Scientist: The target is an mRNA interferase from the Bacteria candidate phyla: MKKGDICVIHLAAGIGHEQFGERPAILMSDSEAGVAMAIPLTTNREALRFHHTLAILPDKQNNLKQESVALIFHIRAVDKARILKIIGRVNKKYQEKIDKALREMLKL

The starting minibinder is: ERLVSSRLLREAVDFQNREEEKGPSGEYLRLQRKFAALVYALFQGEKKTAREAAREYLEELRRQGREGTPVYRFAEAIAQ

Computed backbone of the complex, before any changes:
């Protein structure tokens, strides 16, 4: 698992009533001490109206089936056990854009 | 050399994930953003940045009366 990998993550069903299931996410870190940082992806393009989002277009490296939106504002630290598989990688241009936006949001 | 033990990191992450499941408030968002800033800097290997992020996170945790939590102990260990 490396920064830039696209993985399928099992998001835990919270205390709420909605089932959270498997969804794609971009790893923003290598795993360390059984933890990785991840940004969820959605295919709902309406999400682009929110701050701290980025469109990710399908390419041969990322293996996305359709245009997706990186929900940078939803970055989470997750237990590695919730990472089910790696399906592809985002290219370095996307990684740099996400890192820049993330650092701006987090005031780093 | 690690700034913080694996146990403290995992306990903090587990605690934060449970807090995130309770739903958002304005004060919660500030804590969530400062926690994410600390962990991201730590995982990028940016020790000076992680220490500063830990100090800022501790200030907000104290302001909200959250001493004694796993995230507080985690941030304390890094801020040294």

All the structures and outcomes we discuss are computed predictions, not assay measurements.

What happens with the binder mutations E20→D, A36→E and E46→G?

Colleague: Predicted binding is greatly reduced. D20 keeps the salt bridge to target R76, but G46 gives up the one to target R103. Position 36, in the binder's second helix, leaves target L106 to lie against R76 and hydrogen-bond to the A77 backbone. A charge beside that hydrophobic patch may be costly, as may the lost salt bridge.

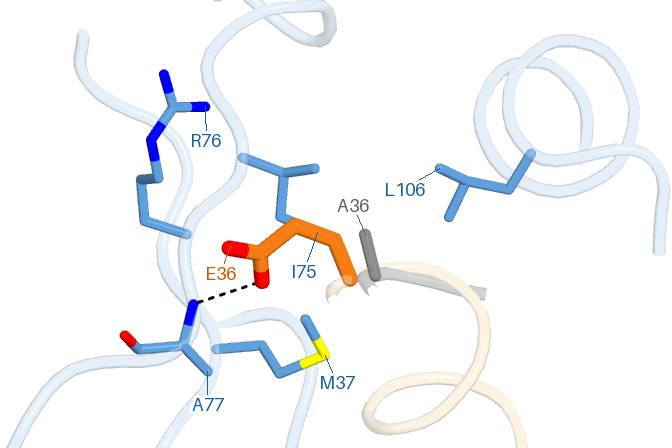
A36→E near target M37, R76, A77 and L106, with the old side chain gray, the new one orange and target residues blue. Each close-up shows one of several predicted models, with close polar atoms joined by dashes; a bond that most other predictions lack is treated as absent in the text.

Scientist: Back on the starting design, what about R10→I with F35→M?

Colleague: That variant comes out far behind in the prediction. R10, in the binder's first helix, hydrogen-bonds to the backbone of target A33, which an isoleucine side chain cannot do. M35 loses the phenylalanine's faint contact with target A77. The missing hydrogen bond is a plausible cause, though it isn't tested alone.

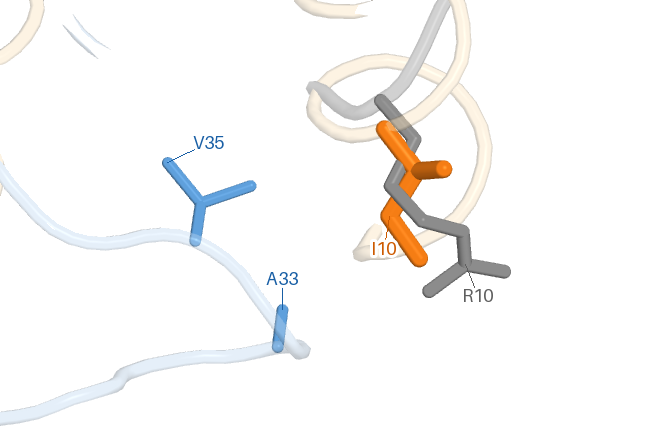
R10→I beside target A33 and V35.

Scientist: And V13→A, A36→G and Y40→F?

Colleague: They are predicted to destabilize the complex severely, leaving no reliable binding arrangement. Each removes something: V13 rests on target V35 and A77, A36 on L106, and Y40 fills a largely hydrophobic site while hydrogen-bonding to target K3 and D99. Phenylalanine lacks that hydroxyl, and glycine may also loosen the helix.

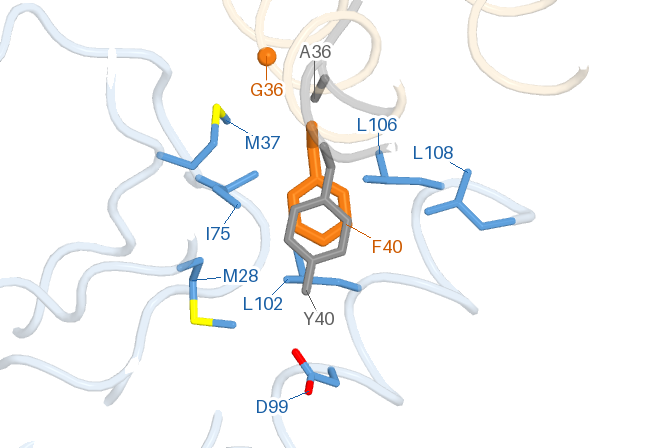
Y40→F and A36→G with target M28, M37, D99, L102 and L106.

Scientist: How does E20→G with A36→L fare?

Colleague: Predicted binding is improved, and this becomes the working design. L36 keeps the contact with target L106 and offers more hydrophobic surface than alanine. G20 surrenders the salt bridge to target R76, so that pairing appears dispensable. Leucine is a tempting explanation, but the gain belongs to the pair.

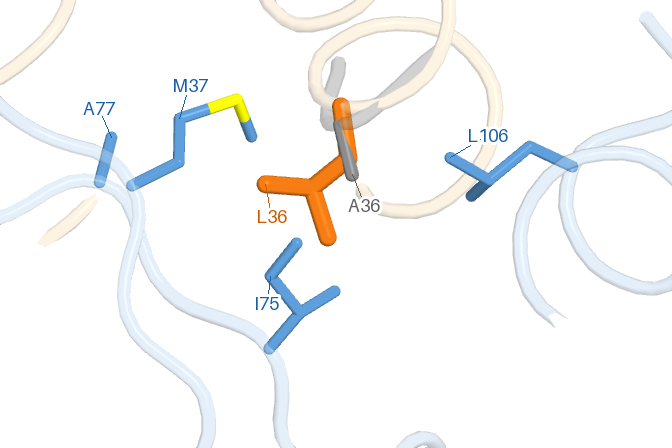
A36→L among target M37, I75, A77 and L106.

Scientist: From there, what do G23→F and L36→W do?

Colleague: Predicted binding is essentially unchanged, so the working design stays. Loop position 23 has no lasting target contact either way. W36 spreads beyond target L106 onto M37, I75, R76 and A77, while binder V13 loses target V35. There seems to be room for a large ring, but more contact brings no net gain here.

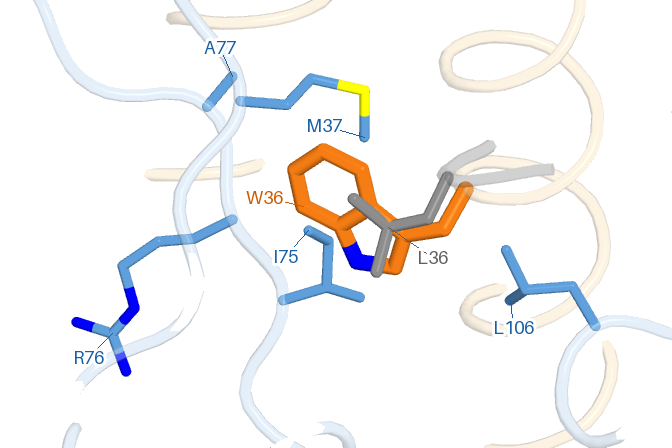
L36→W with target M37, I75, R76, A77 and L106.

Scientist: What about R10→A, E21→V and V39→G?

Colleague: Together they are predicted to be harmful. In the working design, R10 hydrogen-bonds to the backbone of target G34 and forms a salt bridge with D79, and alanine does neither. G39 loses most of valine's packing on target M37, while position 21 stays peripheral. Either loss could explain the decline.

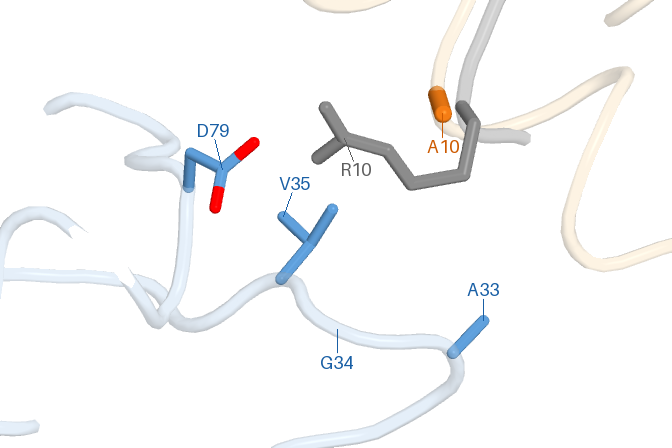
R10→A near target A33, G34, V35 and D79.

Scientist: Suppose Y40→F is paired with F43→A?

Colleague: That is expected to reduce affinity sharply, and the binder no longer finds a dependable position. Y40 loses the hydroxyl that bonds to target D99, and alanine cannot cover target S29, E32, V35 and M37 as F43 does. These side chains sit a helical turn apart, so both mutations probably weaken one central patch.

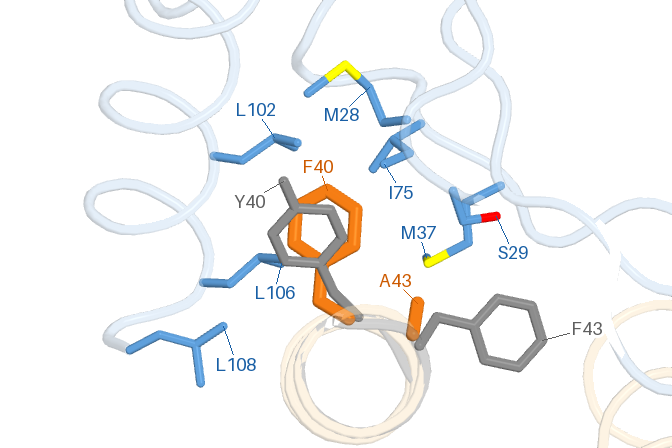
Y40→F and F43→A, overlaid on the earlier design's pose, with target M28, S29, M37 and L102.

Scientist: And R10→Q, V39→I and F43→M?

Colleague: The variant falls far behind in the prediction, and the binder sits differently. Neutral Q10 only brushes target D79 and R82, I39 hardly reaches M37, and M43 lies on S31 and M37, away from V35. Even fairly conservative mutations can add up to a changed fit.

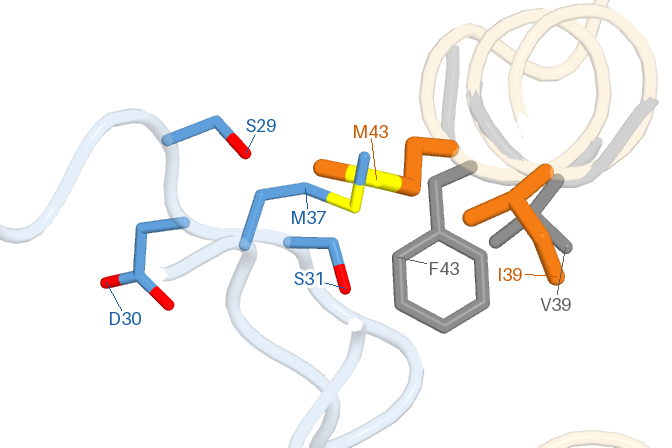
F43→M and V39→I near target S29, S31 and M37, with the old binder overlaid on the new pose.

Scientist: What comes of L9→I with F43→R?

Colleague: Predicted binding drops steeply, and no convincing complex emerges. Binder L9 only grazes target E32 and A33, so the larger disturbance is probably at 43. Arginine brings a charge to where the ring covers target V35 and M37, and nearby E32 apparently cannot compensate.

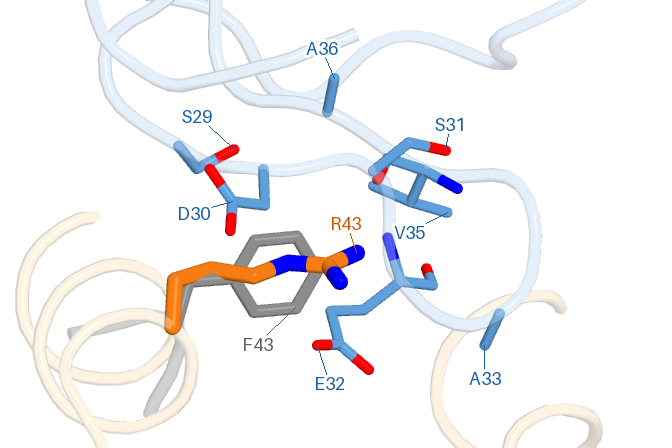
F43→R, overlaid on the earlier design's pose, with target S29, E32, A33 and V35.

Scientist: How about V13→M and E21→R?

Colleague: They are predicted to be harmless, with no gain to carry forward. M13 keeps target V35 and A77 and adds V78, while R21 merely skims I15. However, binder N17 loses its hydrogen bond to the target's A77 backbone, and L36 loses L106. The gains and losses may cancel.

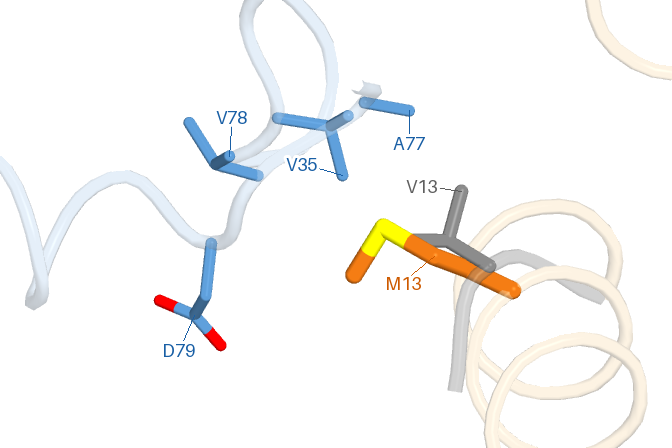
V13→M against target V35, A77, V78 and D79.

Scientist: What do E21→P, R33→S and A37→F give?

Colleague: A large predicted destabilization, with no trustworthy placement of the binder. Serine is too short to match R33's packing on target L106 and K107. Phenylalanine may crowd the spot where A37 meets target L108, and proline could distort the first helix. Any of these might be responsible.

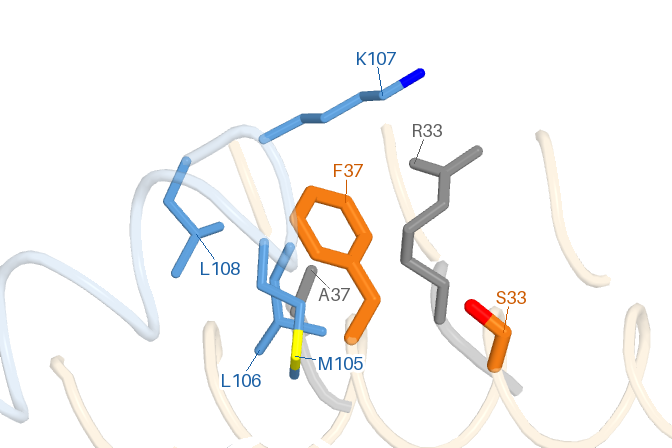
A37→F and R33→S beside target M105, L106, K107 and L108.

Scientist: And Y40→L with Q44→Y?

Colleague: The pair is predicted to be very harmful, and the binding geometry becomes uncertain. Leucine cannot make Y40's hydrogen bond to target D99. Q44 bonds to target K3 and the M28 backbone, and a bulky tyrosine is unlikely to reproduce its amide's geometry.

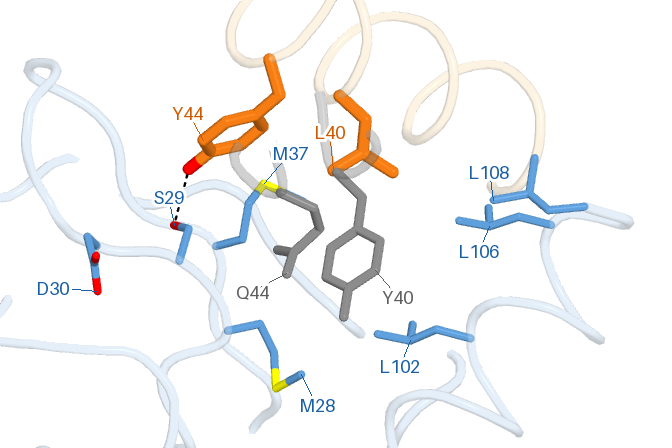
Y40→L and Q44→Y with target M28, S29, M37 and L102.

Scientist: What happens with R33→K and E46→D?

Colleague: Predicted binding is reduced, although both keep their charge. K33 stays on target L106 but leaves K107. D46, in the loop after the second helix, loses the salt bridge to target R103, probably because it is shorter. Binder Q44 also loses its hydrogen bonds, so reach seems to matter as well as charge.

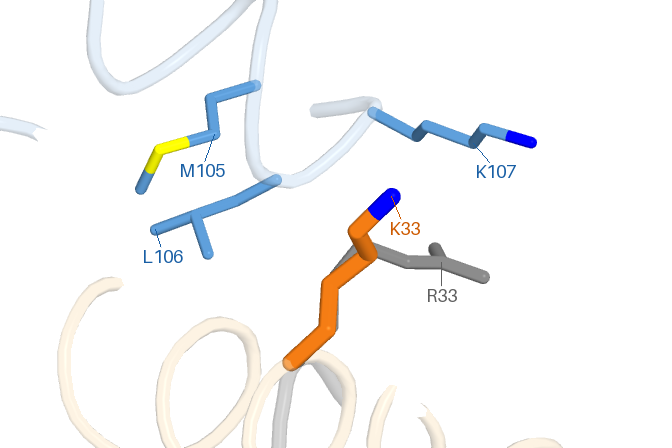
R33→K near target M105, L106 and K107.

Scientist: What about R7→E, F43→L and E52→R?

Colleague: This variant comes out ahead in the prediction and becomes the working design. L43 holds target S29, V35 and M37 while releasing E32, and binder L9 now rests on V35. Position 7 stays clear of the target, and R52, in the third helix, lightly touches target K107 and L108. Position 43 evidently needs no aromatic ring, though leucine can't be credited alone.

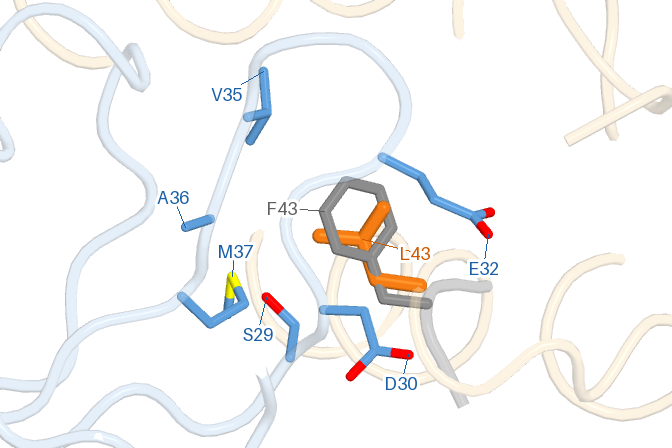
F43→L among target S29, E32, V35 and M37.

Scientist: On that design, how do L9→E and Q44→L do?

Colleague: They are expected to reduce affinity greatly, with no credible docked structure. Glutamate puts a charge where L9 meets hydrophobic target V35. Leucine at 44 cannot hydrogen-bond to target K3 or the M28 backbone. Both look like chemical mismatches, in opposite directions.

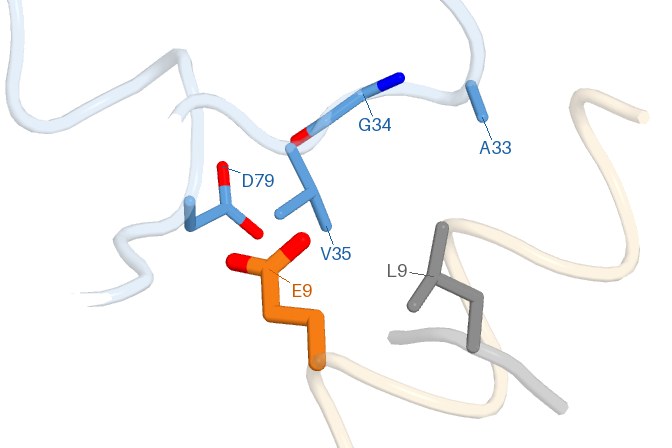
L9→E, overlaid on the earlier design's pose, near target A33, G34, V35 and D79.

Scientist: And G20→E, Q32→R and Q44→N?

Colleague: Predicted binding is much reduced. E20 restores the salt bridge to target R76, and R32 gains a hydrogen bond to the I75 backbone. But the shorter N44 keeps only target K3, losing the M28 backbone, and binder D14 comes near the like-charged target D79. The new polar contacts seem not to repay those costs.

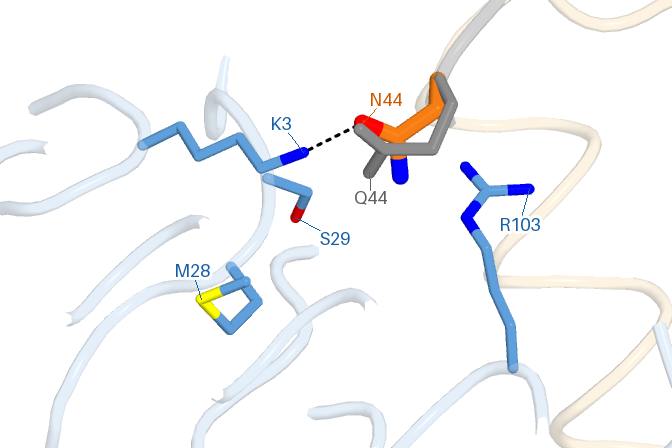
Q44→N with target K3, M28, S29 and R103.

Scientist: What if it's just G20→E and Q44→N?

Colleague: That also comes out behind the working design in the prediction, though less far. N44 now bonds to both target K3 and the M28 backbone, E20 pairs with R76, and binder D14 still approaches D79. The contacts don't fully explain the decline. The comparison does suggest that Q32→R adds harm alongside these two mutations.

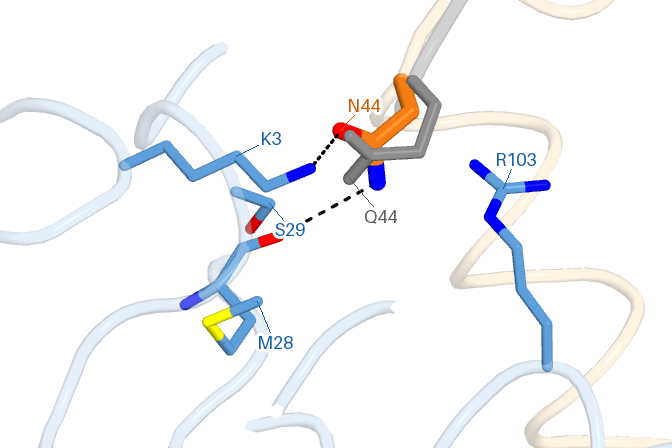
Q44→N beside target K3, M28, S29 and R103.

Scientist: How about R2→P, Q32→R and T49→K?

Colleague: Predicted binding is about the same, so none is kept. R32 hydrogen-bonds to the backbone of target F73 and I75, while K49 brings a positive charge near target R103, possibly offsetting that. Position 2 remains away from the interface. The effect of Q32→R seems to depend on its companions.

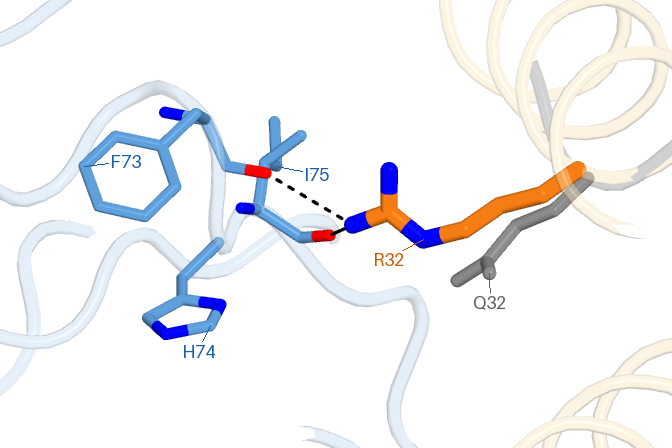
Q32→R near target F73, H74 and I75.

Scientist: Which design is best overall?

Colleague: The one carrying R7→E, E20→G, A36→L, F43→L and E52→R. It is expected to have higher affinity than the start, and its interface is modelled with confidence.

Its sequence is: ERLVSSELLREAVDFQNREGEKGPSGEYLRLQRKFLALVYALLQGEKKTARRAAREYLEELRRQGREGTPVYRFAEAIAQ

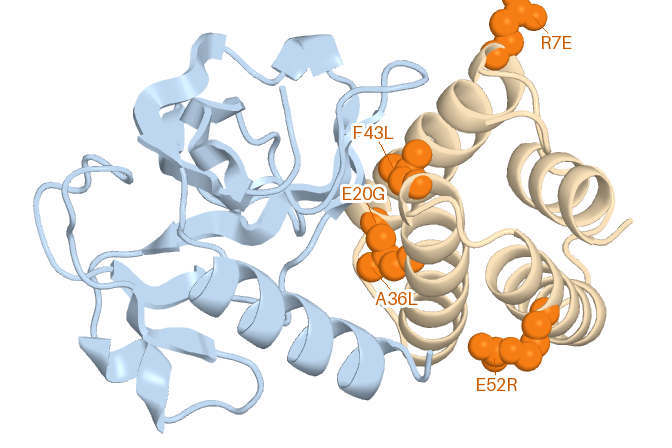
The final complex, with the target pale blue, the binder pale orange and side chains that differ from the start as orange spheres.

Scientist: So what does this target want from a binder?

Colleague: The predictions favor a hydrophobic face on the second helix: L36 against target M37 and L106, small A37 against L108, V39 on M37, and L43 over V35 and M37. Y40 sits centrally, packing among target M28, M37, L102 and L108 while bonding to D99. On the first helix, hydrophobic L9 and V13 cover target V35.

Around that core, they favor polar side chains with enough reach: Q44 for target K3 and the M28 backbone, E46 for R103, N17 for the A77 backbone, and R33 along L106 and K107. Arginine also looks worth keeping at binder position 10, though it has no firm contact in the final model.

The predictions disfavor variants that put charge at binder positions 9, 36 or 43, replace Y40 or Q44, shorten E46, or enlarge A37. Extra bulk at 13 or 36 appears tolerated without benefit, and a salt bridge to target R76 appears unnecessary. Since these mutations all come in groups, each single-position preference remains an inference.